# Swapping side chains on a minibinder against a bacterial AMP-binding protein

The target was an AMP-binding protein from Xenorhabdus bovienii, or possibly one domain of it. Its site combined an exposed strand edge, a largely hydrophobic helical face and the neighbouring loops.

Target sequence: QASPLSARDRVLQFTAVAFDTAVSEIFPTLAAGATLILRPTHLHIPDTEFNAFLQEQRITVLDVPTAFWHLWVQELAAGRCSFSRYLRTVTV

Starting binder, 65 residues: SPIIFKPRDPRLRQAFADAFEAPSPAVRRIKRKYSALARRHGLSVEDLAAFITEVREALERRLAQ

A model of the two together, with the target as the first chain:
């Protein structure tokens, strides 16, 4: 199992959903004292800019939609990007 | 610049922990518990409400894009 969230975590809130739907992601992050970072709308594909954002913001945890994960895996397998060294947990 | 939230006040963190334990999180239900949680933990209701409102409005702005 992944380590619990802590105050050192920087959690990317990825999915563009209404507040009521996002509460189950948001409240545990804030309860842990972690940093909640909202994904900028234009960073919606796993390209160079998205991976640079993860590194620049030192994102440690994120949940991604399955379709996004599939594309990201293809980029990683092709050697076009690598995981940020800060990233410790990705859930799908 | 990205929109970033970090609760530094331990009482605010505990209020979010207690609100997450609610049986069914919804905006209306969270607001009711949120007011009660502020009082229970000695927080300003206005400050807690402002923080929640900022998070909610930021998410809604992003959703509208």

The binder's N-terminal loop ran along target strand residues T35 to L38. Its first helix covered target F27, L30 and A31, while its fourth reached target F19 and the preceding loop. All structures and outcomes here were computed, and none was measured.

## 1. F5L + A26M + L63F

Binder F5 lay against target L36 and shared a backbone hydrogen bond with it. Binder A26 had no steady partner, and L63 covered target A16, V17 and A18. The variant ranked lower than the start, with no reliable placement on the target to show why.

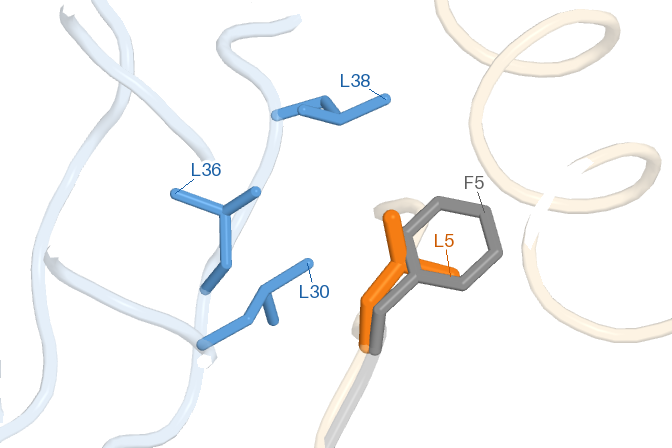
F5L is shown with the old side chain gray, the new one orange, and target L30, L36 and L38 blue. Throughout, dashed lines are the polar contacts of just the one model drawn; the text counts only contacts that most of the models share.

## 2. F5L + A26M

This variant repeated the swaps at F5, beside target L36, and the unengaged A26, leaving binder L63 alone. It also ranked lower and lacked a dependable pose. The loss therefore did not require L63F. Leucine may have covered the strand less well than phenylalanine, though A26M could have contributed.

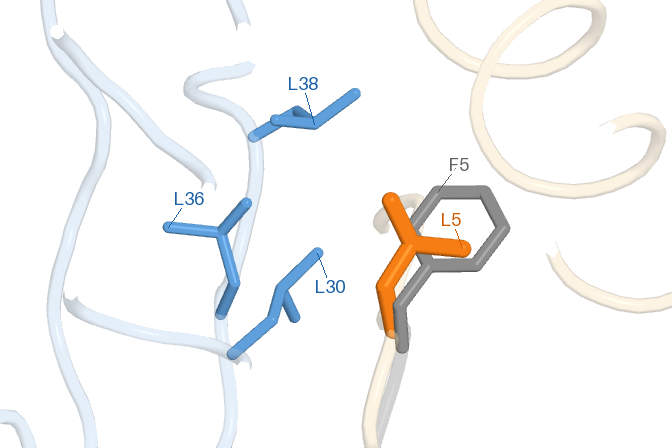
F5L is shown near target L30, L36 and L38.

## 3. I3P + R13Q + R40K

Binder I3 touched target L38 and hydrogen-bonded to its backbone, R13 rested on target A31 and G33, and binder R40 had no steady contact. This variant ranked higher and became the running best, carrying all three swaps forward.

Binder P3 and Q13 kept the old contacts. Binder P2 gained target I37 and P40, while P7 lost target G33. Proline restricts the backbone but can still accept a hydrogen bond, so it may have preorganized the loop, although no swap was isolated.

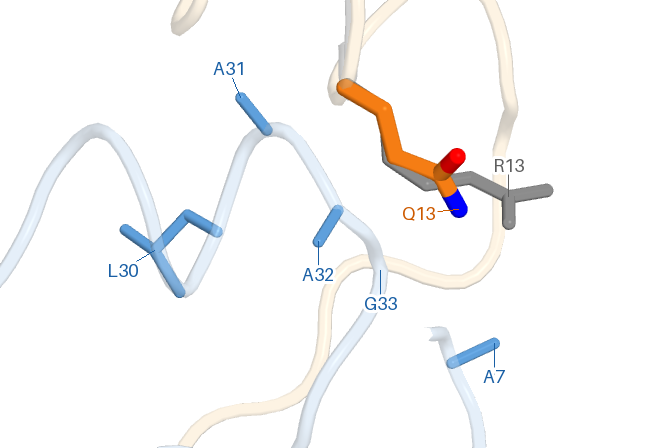
R13Q is shown near target A31, A32 and G33.

## 4. P3I + Q13R + F20Y

Two reversions, beside target L38 and target A31 and G33, accompanied a swap at binder F20, which lay on target S24, F27 and P28. The combination ranked lower.

All three positions kept their partners, binder R28 gained a salt bridge to target D20, and V55 reached target F19. However, binder P2 lost target I37 and P40, and F5 lost target L38. Looser packing along the strand may have outweighed the gains, or the tyrosine hydroxyl may have been costly to bury.

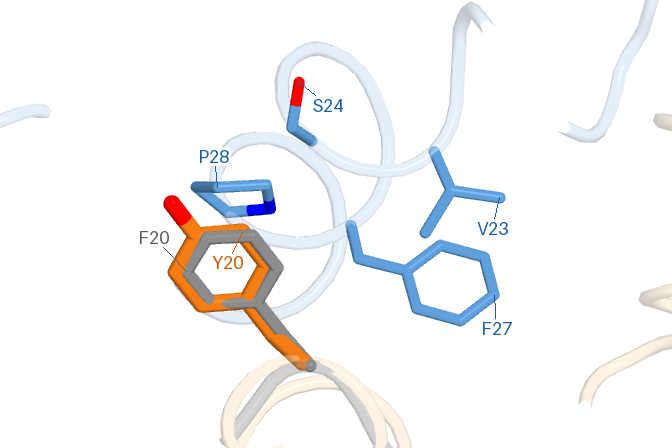
F20Y is shown near target S24, F27 and P28.

## 5. P7R + F20Q + Y34E

Binder P7 touched target L30, F20 sat against target F27 and its neighbours, and Y34 grazed that same ring. The variant ranked far lower, and its placement was uncertain. Putting a polar amide in place of an aromatic ring on a greasy face was a plausible cause.

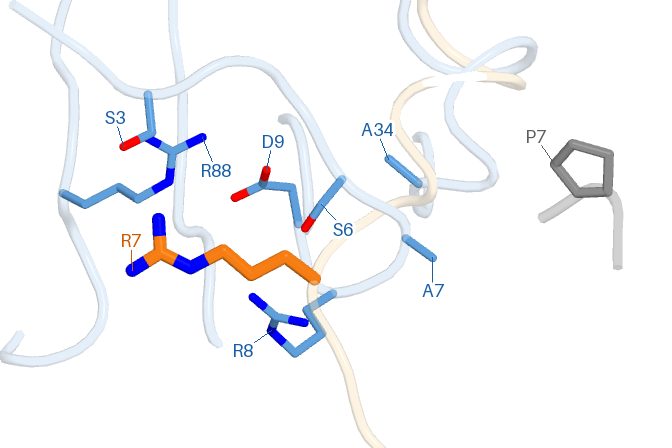
P7R is overlaid on the earlier pose, near target A7, R8 and D9.

## 6. F5W + F16T + F51N

Three binder phenylalanines changed: F5 on target L36 and L38, F16 on target F27, L30 and A31, and F51 on target L30. Together the swaps ranked far lower, without a convincing complex. Threonine and asparagine probably stripped hydrophobic cover from target L30, and tryptophan may have crowded the strand.

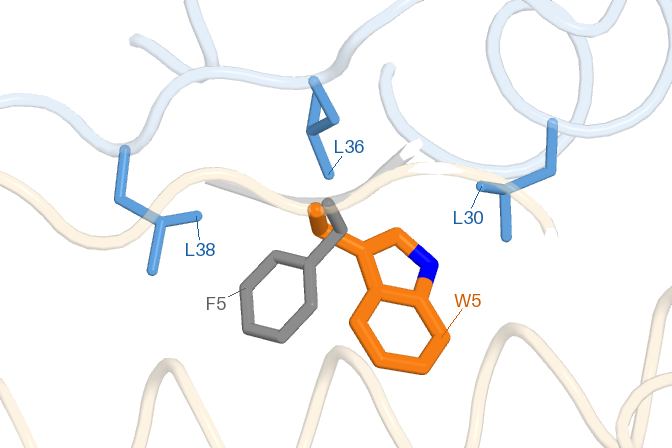
F5W is shown near target L30, L36 and L38.

## 7. I4E + L59M

Binder I4 leaned on target I37, and L59 nestled among target F19, I26 and L38. The ranking was essentially unchanged, and neither swap was kept.

Binder E4 touched target T35 and I37 and formed a salt bridge with target R10, while M59 kept leucine's partners. Elsewhere, small exchanges included binder V55 trading target I26 for F19. Both swapped positions apparently tolerated side chains that preserved their packing.

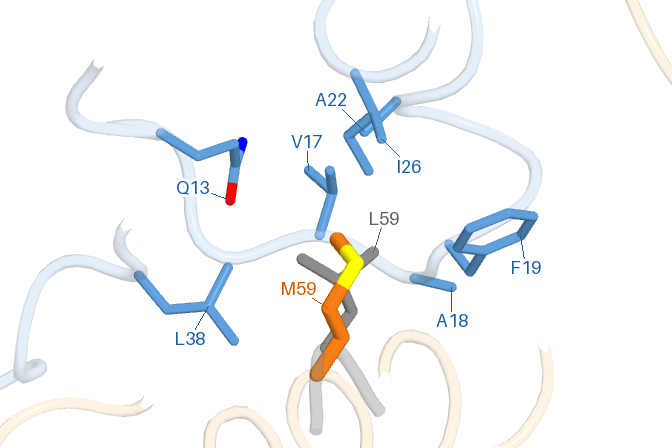
L59M is shown near target F19, I26 and L38.

## 8. P2T + L63I

Binder P2 contacted target I37, P40, F53 and Q57, while L63 covered the target loop from A16 to A18. This pair ranked lower and gave no trustworthy pose. Threonine may have loosened the N-terminus, or β-branched isoleucine may have suited the helix less well.

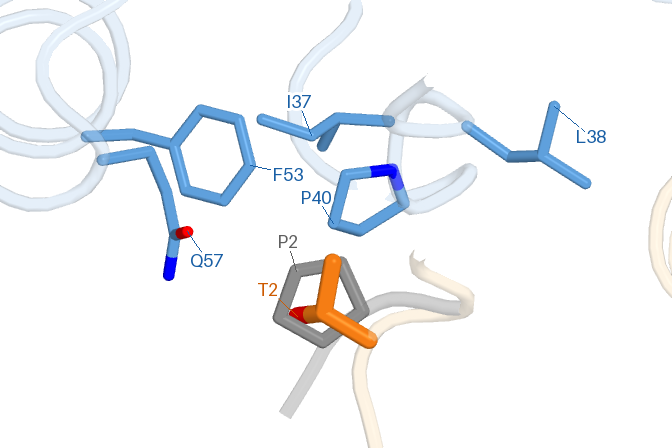
P2T is shown near target I37, P40, F53 and Q57.

## 9. K6F + A17I + F51I

Binder K6 hydrogen-bonded to the backbone of target A7 and G33 and touched target T35. Binder A17 brushed target A31, and F51 met target L30. The result ranked far lower, its pose unresolved. A phenyl ring cannot donate lysine's hydrogen bonds, which may explain part of the drop.

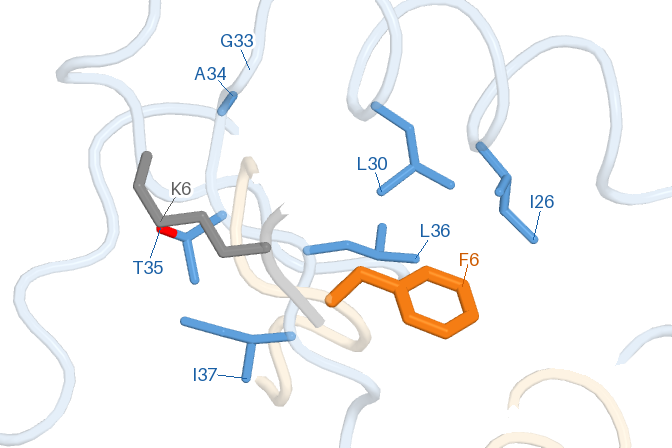
K6F is overlaid on the earlier pose, near target G33, A34 and T35.

## 10. Q13E + Q65E

Binder Q13 rested on target A31 and G33, and binder Q65 hydrogen-bonded to target T41. With both made acidic, the design ranked far lower and could not be placed reliably. Since shape hardly changed, charge was the likely problem, perhaps near the carbonyls ending the target helix.

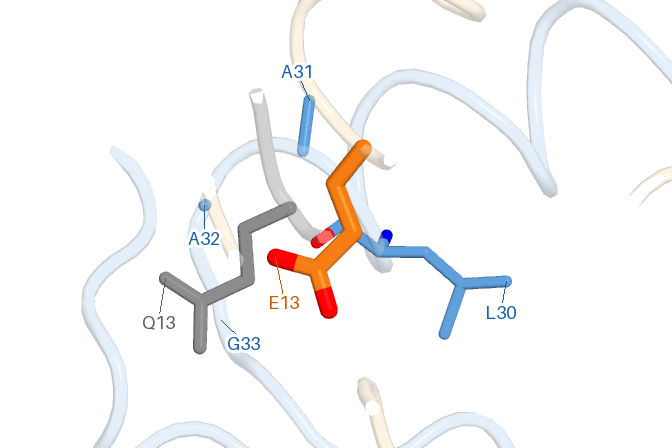
Q13E is shown near target A31, A32 and G33.

## 11. F16Q + F51L + R62M

Binder F16 and F51 shared target L30, while R62 hydrogen-bonded to the backbone of target Q13, T15 and R39 and to the target Q13 side chain. The variant ranked far lower, with no clear docking arrangement. Methionine could not reproduce that polar network, though losing the two rings may have mattered as much.

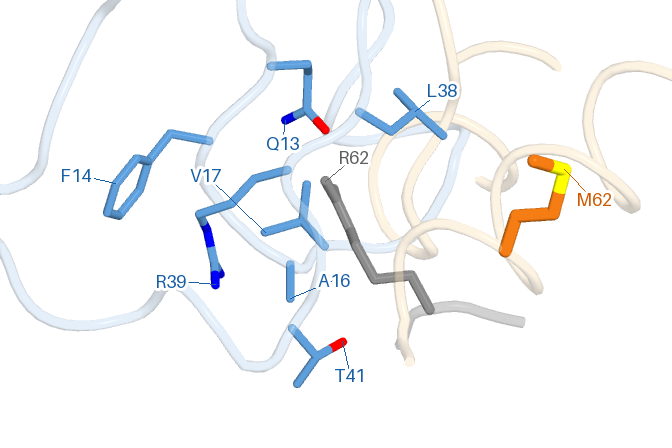
R62M is overlaid on the earlier pose, near target Q13 and R39.

## 12. F5Y + I52V + V55R

Binder F5 lay on target L36 and L38, I52 skimmed target F19, and V55 touched target I26. These swaps ranked far lower and left the pose in doubt. Burying arginine among hydrophobic residues was one likely penalty, and the added hydroxyl possibly another.

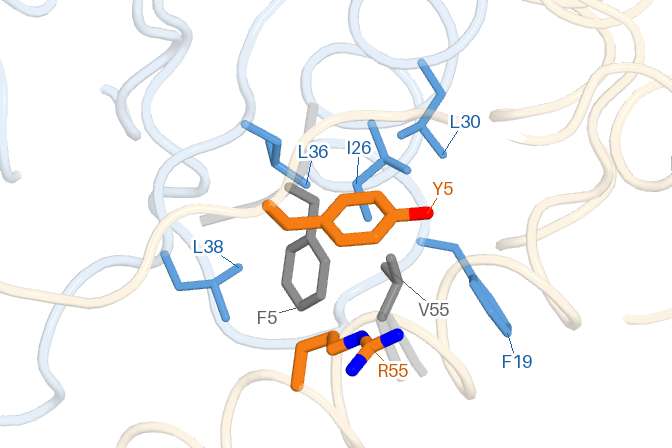
F5Y and V55R are shown with target F19, I26, L36 and L38.

## 13. K6H + A58Q

Binder K6 bridged the backbone of target A7 and G33, whereas A58 only just reached target L38. The variant ranked far lower and had no settled placement. Histidine may have lacked lysine's reach and charge, or glutamine may have been too large for its space.

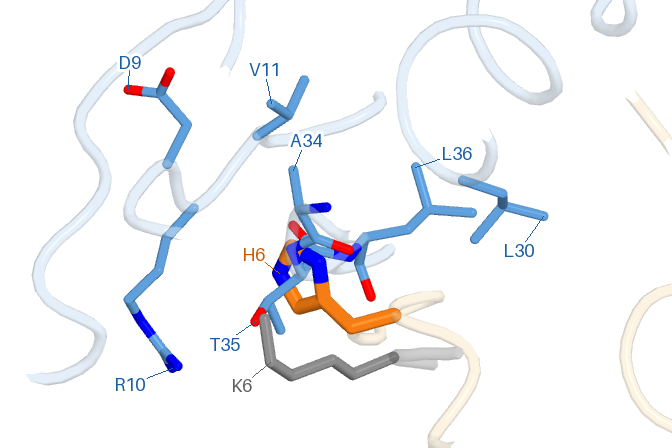
K6H is overlaid on the earlier pose, near target R10, A34 and T35.

## 14. K6V + L63T

These swaps replaced binder K6, bonded to target A7 and G33, and binder L63, lying over target A16 to A18. The pair ranked far lower, again without a credible pose. Every variant replacing K6 fell sharply, suggesting that its hydrogen bonds mattered, although it never changed alone.

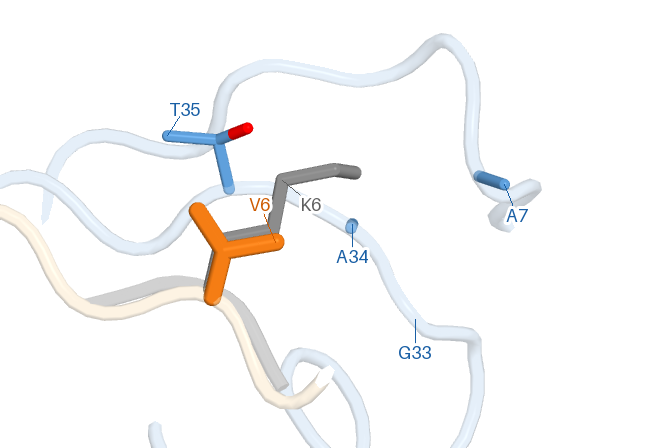
K6V is shown near target A7, G33 and T35.

## 15. P7A + T53D

Binder P7 touched target L30 from the N-terminal loop, and T53, in the fourth helix, had no steady target contact. The variant ranked far higher, and both swaps passed into the new running best.

Binder A7 still touched target L30 and binder D53 remained unengaged, so the contacts did not explain the gain. Alanine may have relaxed the loop, or aspartate may have acted through the binder's fold or charge.

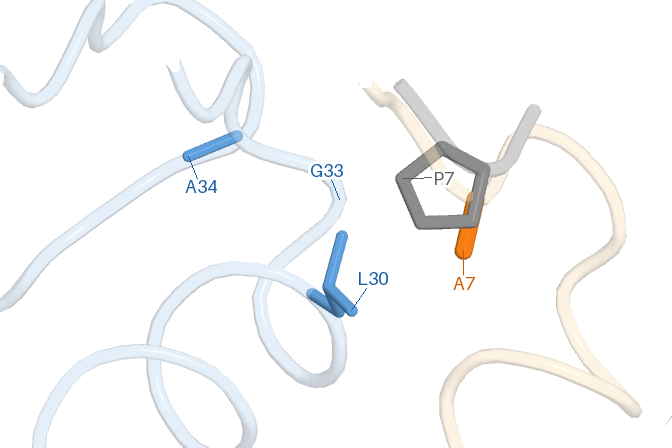
P7A is shown near target L30, G33 and A34.

## 16. F5R + Q13V + L63F

Binder F5 covered target L36 and L38, binder Q13 met target A31 and G33, and L63 lay on target A16 to A18. Against the new running best, this ranked far lower.

The binder shifted: R5 merely grazed target L36, V13 and F63 had no steady partners, and F20 lost target S24. Arginine probably suited the leucine patch poorly, but three contact points were disturbed at once.

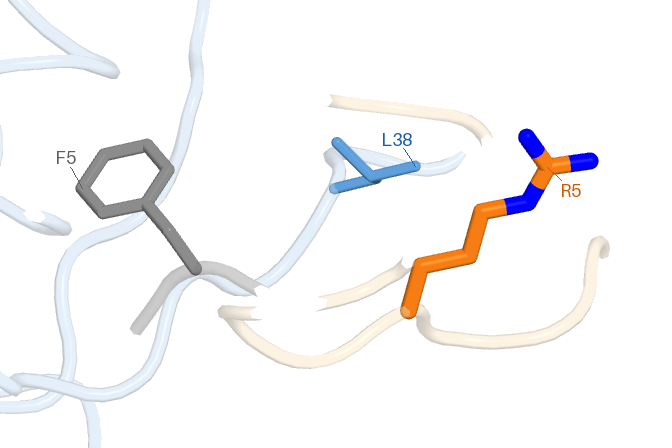
F5R is shown near target L38, with the old binder overlaid on the new pose.

## 17. R29I + A58L + E60D

Binder R29 and E60 had no lasting target contacts, and A58 lightly brushed target L38. The variant ranked far lower. None of the new side chains engaged the target steadily, and binder L43 gained target V17. That left the drop unexplained, though altered packing of the binder's own helices was possible.

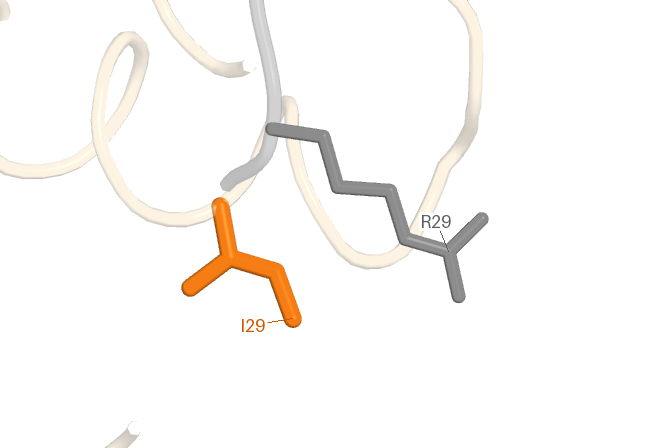
R29I is shown with the old binder overlaid on the new pose and no target residue close enough to draw.

## 18. Q13D + A17W + F51Y

Binder Q13 contacted target A31 and G33, binder A17 skimmed target A31, and F51 touched target L30. This set ranked far lower, with no well-defined complex. The acid at binder position 13 echoed variant 10, but tryptophan's bulk or tyrosine's hydroxyl could also have been responsible.

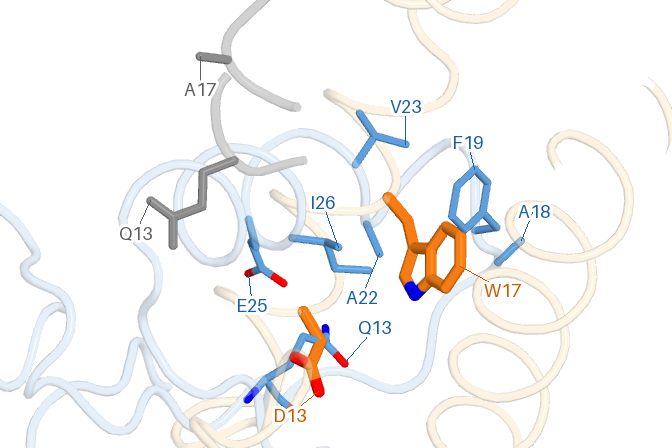
Q13D and A17W are overlaid on the earlier pose, with target F19, A22 and I26.

## 19. F5D + E60R

Binder F5 rested on target L36 and L38, while binder E60 had no regular partner. The variant ranked far lower and yielded no reliable pose. A short carboxylate was probably a poor cover for two leucines, although reversing the charge at position 60 may have added to the cost.

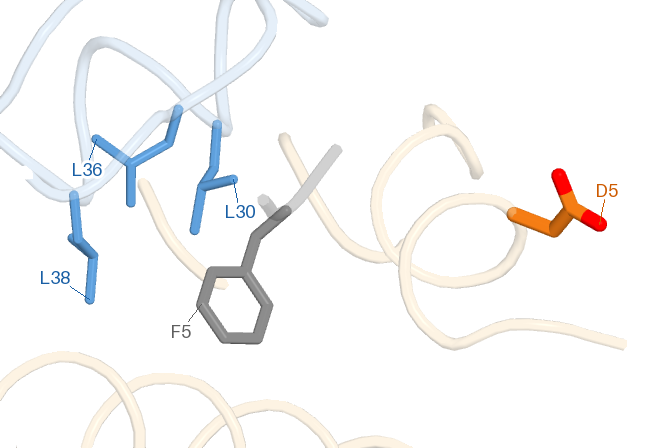
F5D is overlaid on the earlier pose, near target L30, L36 and L38.

## The final design and what the target favored

Variant 15 was the overall best, carrying I3P + P7A + R13Q + R40K + T53D. It ranked far higher than the start, and its predicted interface was well defined.

Final sequence: SPPIFKARDPRLQQAFADAFEAPSPAVRRIKRKYSALARKHGLSVEDLAAFIDEVREALERRLAQ

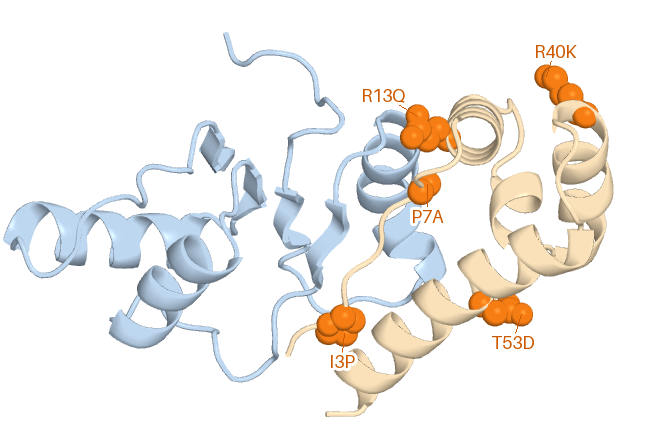
The final complex is shown with the target pale blue, the binder pale orange and side chains differing from the start as orange spheres.

Along the strand, the predictions favored backbone pairing from binder P3 and F5 to target L38 and L36, with P2 packed alongside and phenylalanine covering both leucines. On the helical face they favored aromatic binder residues, F16, F20 and F51, around target F27 and L30. Aliphatic binder I52, V55 and L59 gathered around target F19, and L63 covered the adjacent target loop. Long, positively charged donors at binder K6 and R62 reached the target backbone, and neutral glutamine sat well at binder position 13.

Binder positions 4 and 59 tolerated glutamate and methionine together. The predictions went against designs that put charged or polar groups on the hydrophobic patches, placed an acid at binder position 13, or removed K6 or R62. Because swaps always came in groups, these preferences were inferred from the pattern across variants.